# Substitutions in a minibinder against an ArsR family regulator

The target is an ArsR family transcriptional regulator from Streptosporangiaceae, and the binder is an 81-residue miniprotein.

Target sequence: MSPSSLHPEIHRLEEAGLLLATAVGRSRVLSIDQTHPVVKPLTEILDYLYGPGVIIAEEFGPVSEIELLLIFGSWAARHNGEPGPPPHDIDVLVVGSAKRADVYAAADRAQVRIGLPVNPVLASRRRWQEASDALIRQIKASPTIDLTPIEAGRKERDP

Starting binder: NREAEELAEEIARAAREAEESAESPEEAAERAREITRKYEEKVKDSDNEELRLVPELFSFFIDLAARSDGYRDFSNFQLRV

Predicted structure:
């Protein structure tokens, strides 16, 4: 992070207790006060704008035949408010008939940009709808983050 | 502090609505900044210092995220400066 990226208001935020600072060697490490009630809505918008979901959605965009794209597992749980350690990887469910090679290539591209492993799980539409196996039932009963684009034919914007 | 939470929720909701029609990640971020500046102006005369700082906190993190290459986990954020 270059010094030019720092806002001059860091000291005001620090003095107000919204940012916490500790010395680590020759550096200062800033963190947000996780107990402050503004943290939840702040992290929600930042995840929406800049989170791994944005990167995953972008990298999977060229993959044909994806009908549903979800983050599940511990990532989704942490970002739905369940406490726990930071996730070390990101589990992604890909529903539809996309080719395995295309899905894994997209996951690899996302992993490079995110810096964490992106683990895709492929499921057919029938497997998802019937939910006859334990994994699909577990995903449906757990927090998820839906990355599936709103119907492309309904959007006016140009990629 | 309840006021600050409600303001933060309102800013996040407004920013999300404003960027729903954005055509790129860069446009979405700019719309989020515009919303943040709008709320900064709305609260600039408030007696509540914490309330005035909520939009500044949003602006700081939006700018930080926009300049970062790759992912940051904002639920467990640390920034070395």

The binder rests two of its three helices on the target. Helix 1 runs along target P37, V38, P41, I45 and Y48. Helix 3 sets L53, L57, F58, F60 and F61 against a hydrophobic surface that includes target L13, L19, L42 and L46. A loop follows, and then a short strand whose backbone pairs with target R28 and L30.

All structures and binding changes here are computed, not measured, and reflect how a structure prediction model rates each variant's interface. Each round is compared with the parent sequence, the best design up to that point. Substitutions are always in the binder.

## Round 1: E20F and F58V

Binder E20, in helix 1, grazes target Y48, while F58, in helix 3, packs against target L42 and I45. The binder with E20F and F58V should bind less avidly than the parent sequence, so both are dropped. F20 only brushes target I150, and V58 keeps I45 but loses L42. Valine may underfill this hydrophobic site, although the paired substitutions cannot be separated.

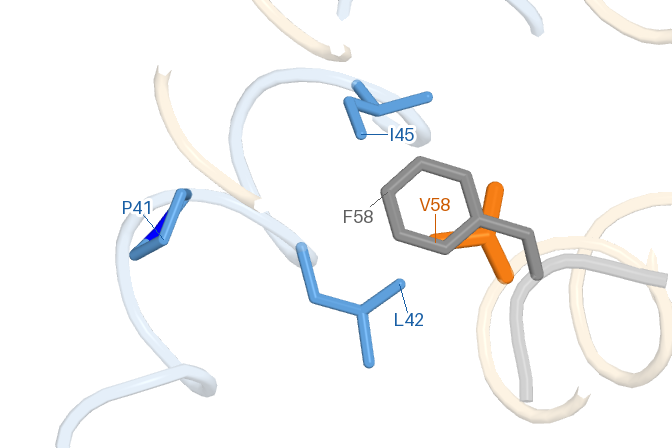
F58V near target P41, L42 and I45, with the old side chain gray, the new one orange and target residues blue. Each close-up shows one of several predicted models, with close polar atoms joined by dashes; only those that persist from model to model count as bonds in the text.

## Round 2: E56R

Binder E56, in helix 3, forms a salt bridge with target R12. When it becomes arginine, the predicted outcome for binding is essentially no change, and the parent stays. R56 packs against target E9 but puts a positive charge near R12. The original salt bridge appears dispensable.

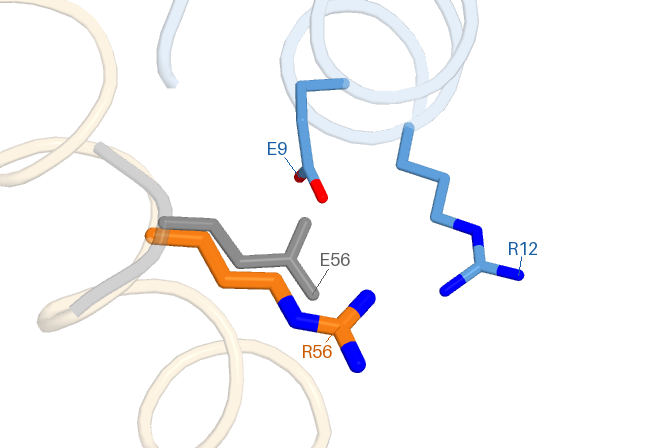
E56R beside target E9 and R12.

## Round 3: A4F

Binder A4, early in helix 1, makes only glancing contact with target V38. Under A4F, the interaction is expected to be largely unaffected, so alanine stays. The new ring lies against target H36, probably too near the edge of the interface to bury much surface.

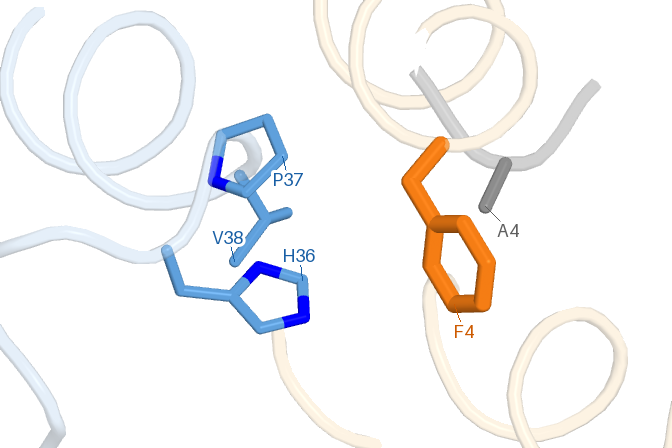
A4F with target H36, P37 and V38.

## Round 4: Y71P

Binder Y71, in the loop after helix 3, rests on target P52, W75 and I114. Our model suggests that Y71P enhances recognition of the target, and this variant becomes the parent sequence.

P71 has no lasting target contact, but binder R72 now reaches target I55, and binder F74 reaches target D47. Proline restricts the backbone, so it may favor a loop shape that places its neighbors better.

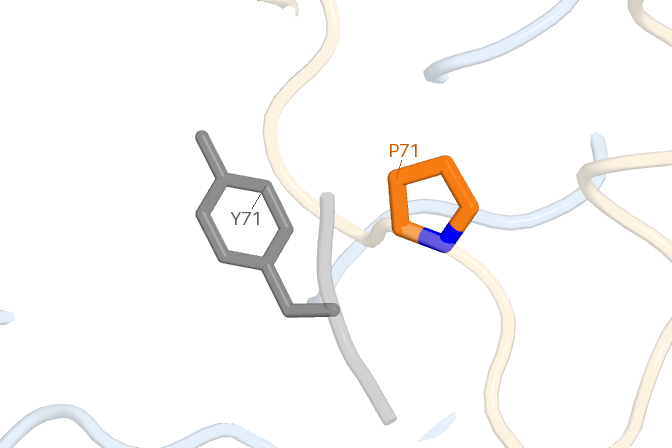
Y71P, with the old binder laid onto the new pose and no target residue close enough to draw.

## Round 5: E56R

In the proline-containing parent, binder E56 pairs with target R12 while lying near the like-charged target E9. For E56R, predicted binding is steady, and glutamate is retained. R56 bridges to E9 and lies near R12 instead. Either charge meets one attraction and one repulsion, which plausibly explains the tie.

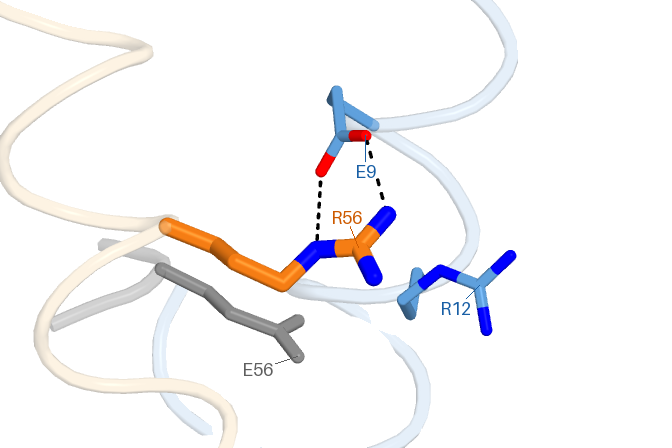
E56R with target E9 and R12.

## Round 6: A8Y

Binder A8, in helix 1, sits against target V38 and P41. What A8Y produces in the model is much weaker binding, and it is discarded.

Y8 touches the same two residues, but farther along the helix binder A12 loses target I45 and binder E19 loses target L49. The likely problem is bulk: where a methyl group suffices, a ring may push the helix out of position.

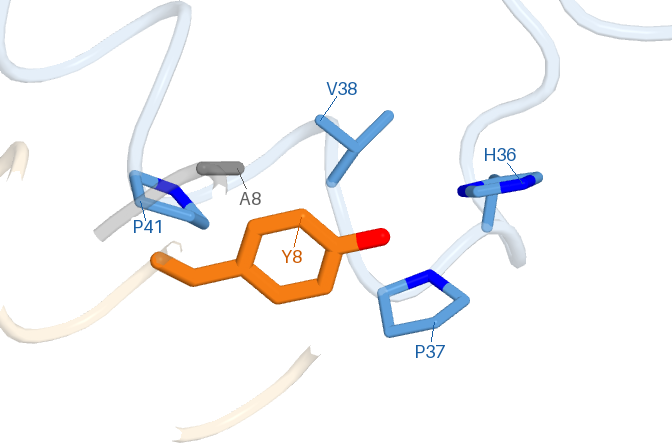
A8Y with target H36, P37, V38 and P41.

## Round 7: E19A

Binder E19, in helix 1, hydrogen-bonds to target Y48 and packs against Y48 and L49. The binder with E19A should bind about as avidly as the parent, which is kept. Alanine still touches Y48 but cannot form the side-chain hydrogen bond. That bond seems to add little, perhaps because water competes for it.

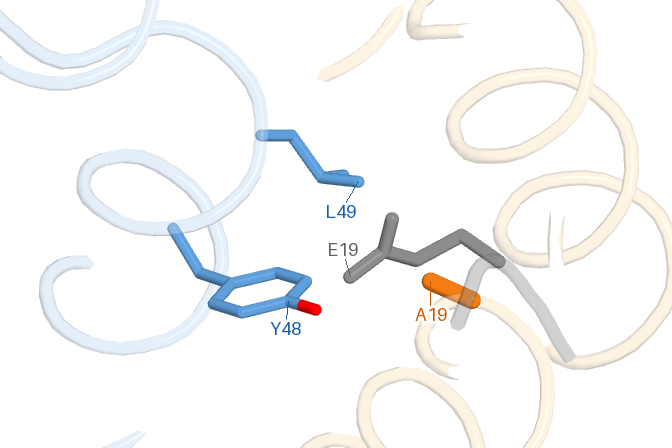
E19A beside target Y48 and L49.

## Round 8: F58I

Binder F58 covers target L42 and I45. With isoleucine in its place, the computed outcome is a decline in binding, so phenylalanine remains.

I58 touches both residues, yet binder A15 loses target I45, and binder L53 loses target L13. Isoleucine, like the valine of round 1, is smaller than phenylalanine and branched near the backbone. Hydrophobicity alone seems insufficient, and the ring may help seat both helices.

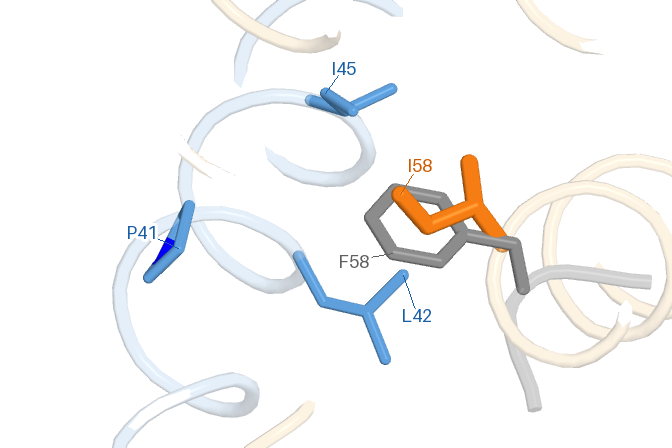
F58I with target P41, L42 and I45.

## Round 9: I62L and F74L

Binder I62, in helix 3, skims target L46 and Y50, while F74, in the loop, packs against target T43, L46, D47 and Y50. Under I62L with F74L, the modelled interaction is roughly unaffected, and neither is adopted.

L62 makes only light contacts. L74 keeps T43 and L46, trades D47 and Y50 for L42, and makes a backbone hydrogen bond to target Q34. A neutral pair does not show that each substitution is neutral.

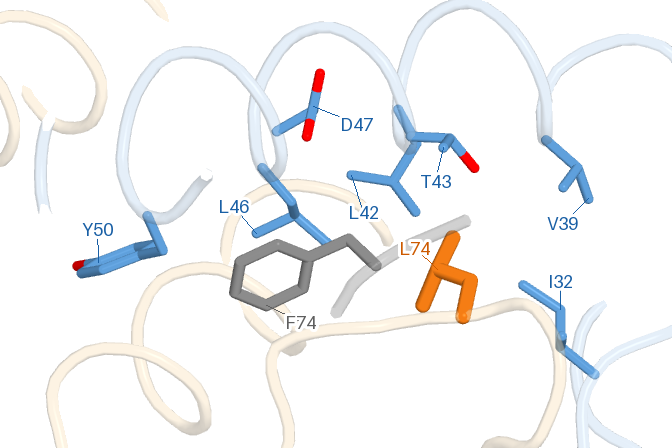
F74L among target I32, L42, T43, L46, D47 and Y50.

## Round 10: A29R and E49P

Binder A29, in helix 2, touches target Y50, and E49, in helix 3, has no consistent target contact. Our model suggests that A29R with E49P does not appreciably affect recognition, so the parent stands.

R29 keeps Y50, hydrogen-bonds to the backbone of target L49 and forms a salt bridge with target E58, though it also approaches the positive target R113. P49 stays clear of the target, while its neighbor E50 loses a hydrogen bond to target H36. Gains and losses may cancel.

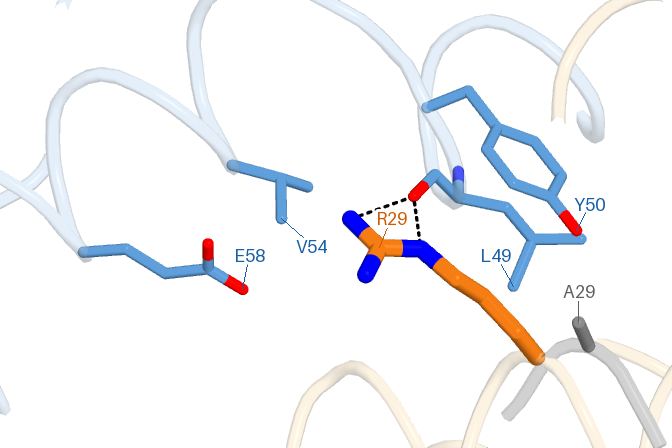
A29R with target L49, Y50, V54 and E58.

## Round 11: F60L

Binder F60, in helix 3, contacts target H7, I10, L13 and L19. For F60L, computed binding is about level, and the substitution is not kept. Leucine holds H7 and I10, adds target E9 and gives up the other two. This site seems more tolerant of a smaller hydrophobic group than position 58.

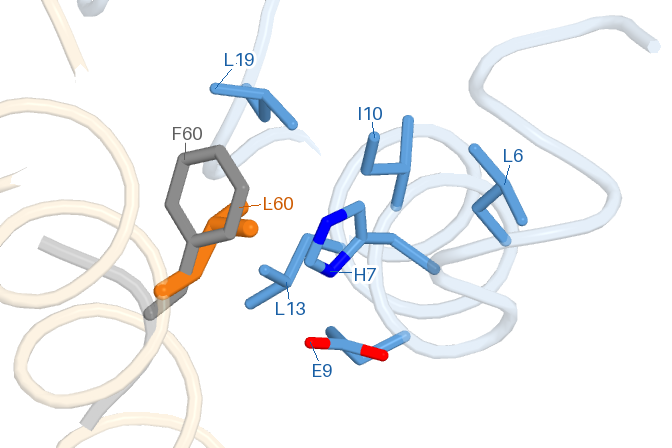
F60L with target H7, E9, I10, L13 and L19.

## Round 12: R16W

Binder R16, in helix 1, lies on target Y48. What R16W is predicted to produce is nearly unaltered binding, so arginine stays. Tryptophan keeps Y48 and adds target K155, R157, D158 and P159. This charged terminal stretch may be too mobile and polar to reward an aromatic ring.

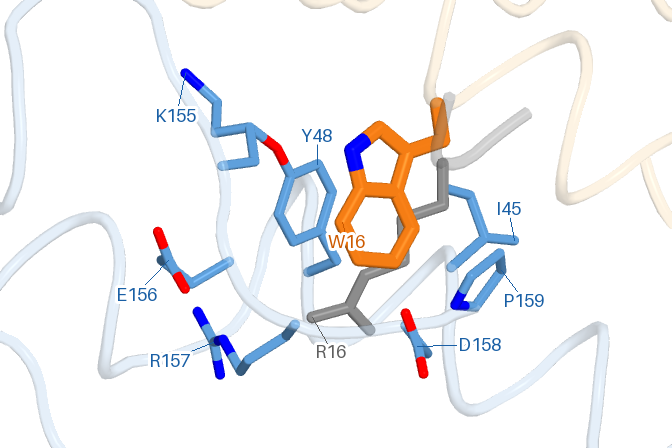
R16W with target I45, Y48 and the stretch from K155 to P159.

## Round 13: S75R

Binder S75, in the loop, now only brushes target Q34. The binder with S75R should bind more avidly than the parent sequence, and replaces it.

R75 makes a backbone hydrogen bond to Q34, forms a salt bridge with target D47 and packs against target H79. Binder R72 also gains target P52 and I114. Arginine's reach and charge suit the acidic neighbor, but better seating of the whole loop may matter more.

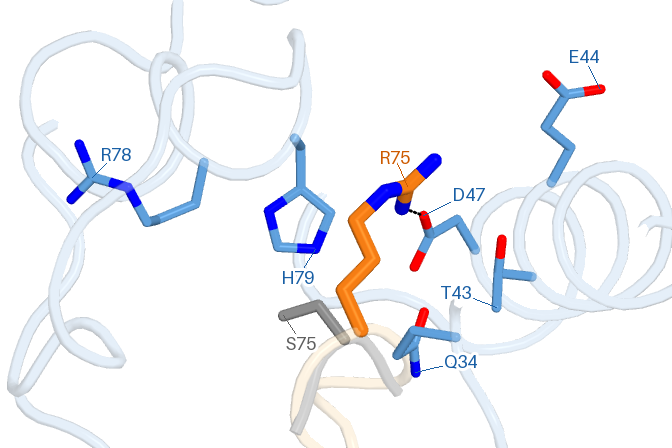
S75R with target Q34, T43, E44, D47, R78 and H79.

## Round 14: E56K

Binder E56 still pairs with target R12. On changing it to lysine, the expected outcome is no real change in binding, and the parent is kept. K56 packs against target E9 with its charge near R12, much as arginine did. Binder R75 also loses its bridge to target D47, suggesting that neither ion pair is essential.

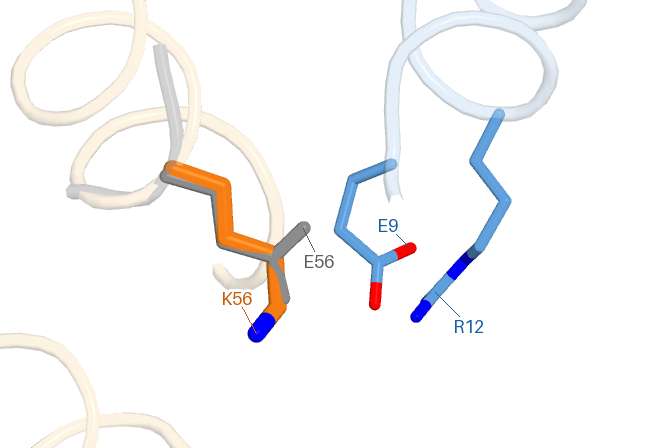
E56K beside target E9 and R12.

## Round 15: L53F

Binder L53, in helix 3, packs against target R12 and L13. Under L53F, the interaction is predicted to be about the same, so leucine remains. The ring keeps R12 and exchanges L13 for target A16, apparently shifting the packing without improving it.

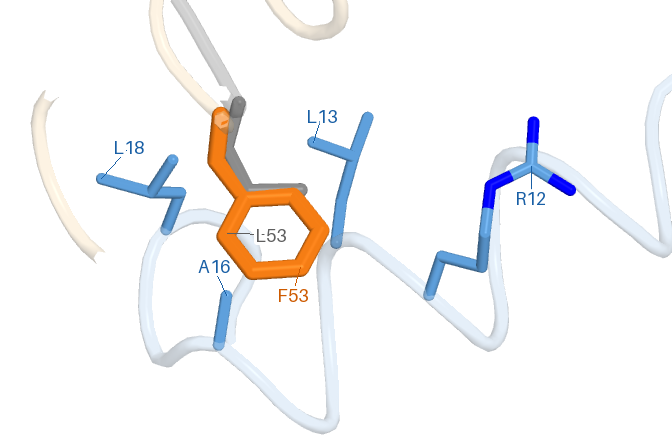
L53F with target R12, L13, A16 and L18.

## Round 16: E5L and D69G

Binder E5, in helix 1, rests on target P37, while D69, in the loop, makes no persistent target contact. Our model suggests that E5L with D69G greatly hinders recognition, and both are rejected.

L5 keeps P37 and adds target P41, G69 remains out of contact, and binder A66 loses target Y50. These small shifts do not explain so large a drop. Glycine might loosen the loop, but neither substitution is tested alone.

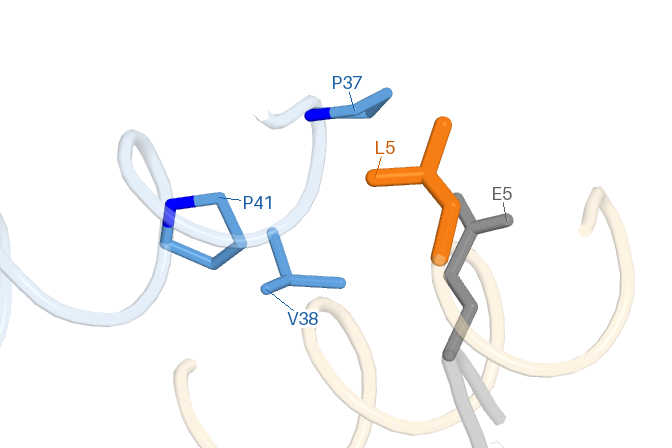
E5L with target P37, V38 and P41.

## Round 17: A15I and A29R

Binder A15, in helix 1, packs against target I45, and A29 now just grazes target Y50. For A15I with A29R, predicted binding is higher, and both enter the parent sequence.

I15 spans target I45 and L49, extending the hydrophobic contact. R29 packs on Y50 and again bonds to the L49 backbone and target E58. Both look chemically well matched, but A29R was part of a neutral pair in round 10 and A15I is never isolated, so neither can take sole credit.

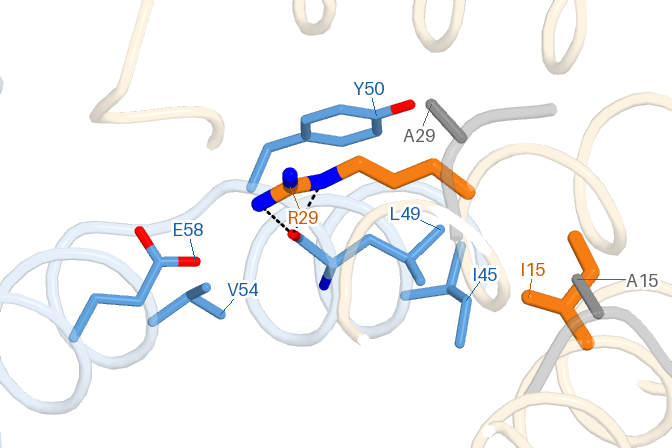
A29R and A15I with target I45, L49, Y50, V54 and E58.

## Round 18: T36S and F74L

Binder T36, in helix 2, has no regular target contact, while F74 lies against target T43, L46, D47 and Y50. What T36S with F74L produces is far weaker predicted binding, so the parent is unchanged.

S36 stays off the target, and L74 shifts toward target L42 as in round 9. Binder R72 loses target P52 and I114, and binder D73 loses target W75, pointing to a disturbed loop.

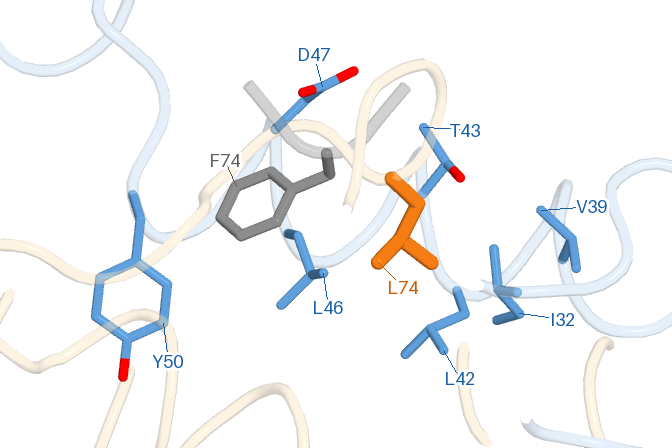
F74L near target L42, T43, L46, D47 and Y50.

## Round 19: F74L

Here only binder F74 changes, from the same position against target T43, L46, D47 and Y50. The binder with F74L should bind far less avidly than the parent, so phenylalanine stays.

Leucine again loses D47 and Y50, and binder R72 again leaves target P52 and I114. F74L is therefore enough for a large predicted loss without T36S. The ring probably anchors this version of the loop. In round 9, the accompanying I62L or the earlier parent, which lacked S75R, A15I and A29R, may have softened the effect.

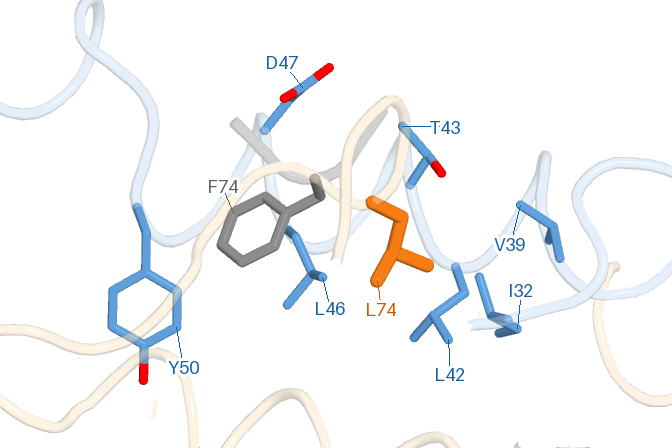
F74L alone, with target I32, V39, L42, T43, L46, D47 and Y50.

## What the target wants from a binder

The best design comes from round 17 and carries A15I, A29R, Y71P and S75R. It is predicted to bind far better than the starting design, with a confidently modelled interface.

Final binder: NREAEELAEEIARAIREAEESAESPEEARERAREITRKYEEKVKDSDNEELRLVPELFSFFIDLAARSDGPRDFRNFQLRV

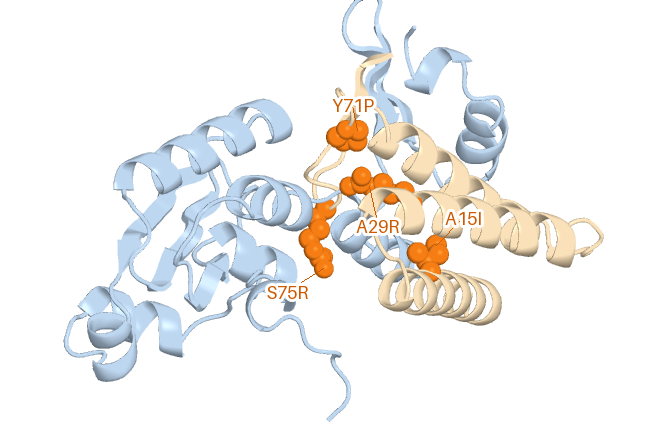
The final complex, with the target pale blue, the binder pale orange and side chains that differ from the start as orange spheres.

The predictions favor a hydrophobic center, with phenylalanine at binder position 58 over target L42 and I45, and at position 74 against target L46 and Y50. Binder L57, F61 and the strand pairing through L79 and V81 persist in the final model, though none is varied.

Along binder helix 1, they favor small alanine at position 8, facing target V38 and P41. Isoleucine at 15 is favored together with arginine at 29, the pair covering target I45, L49, Y50 and E58. In the binder loop, proline at 71 and arginine at 75 each improve predicted binding, probably by positioning the residues between them.

Binder positions 4, 16, 19, 53, 56 and 60 accept the substitutions tried without predicted benefit, even when contacts are added. The changes to avoid are a bulky ring at 8, smaller branched side chains at 58, leucine at 74 in the final loop, and the combination of E5L with D69G.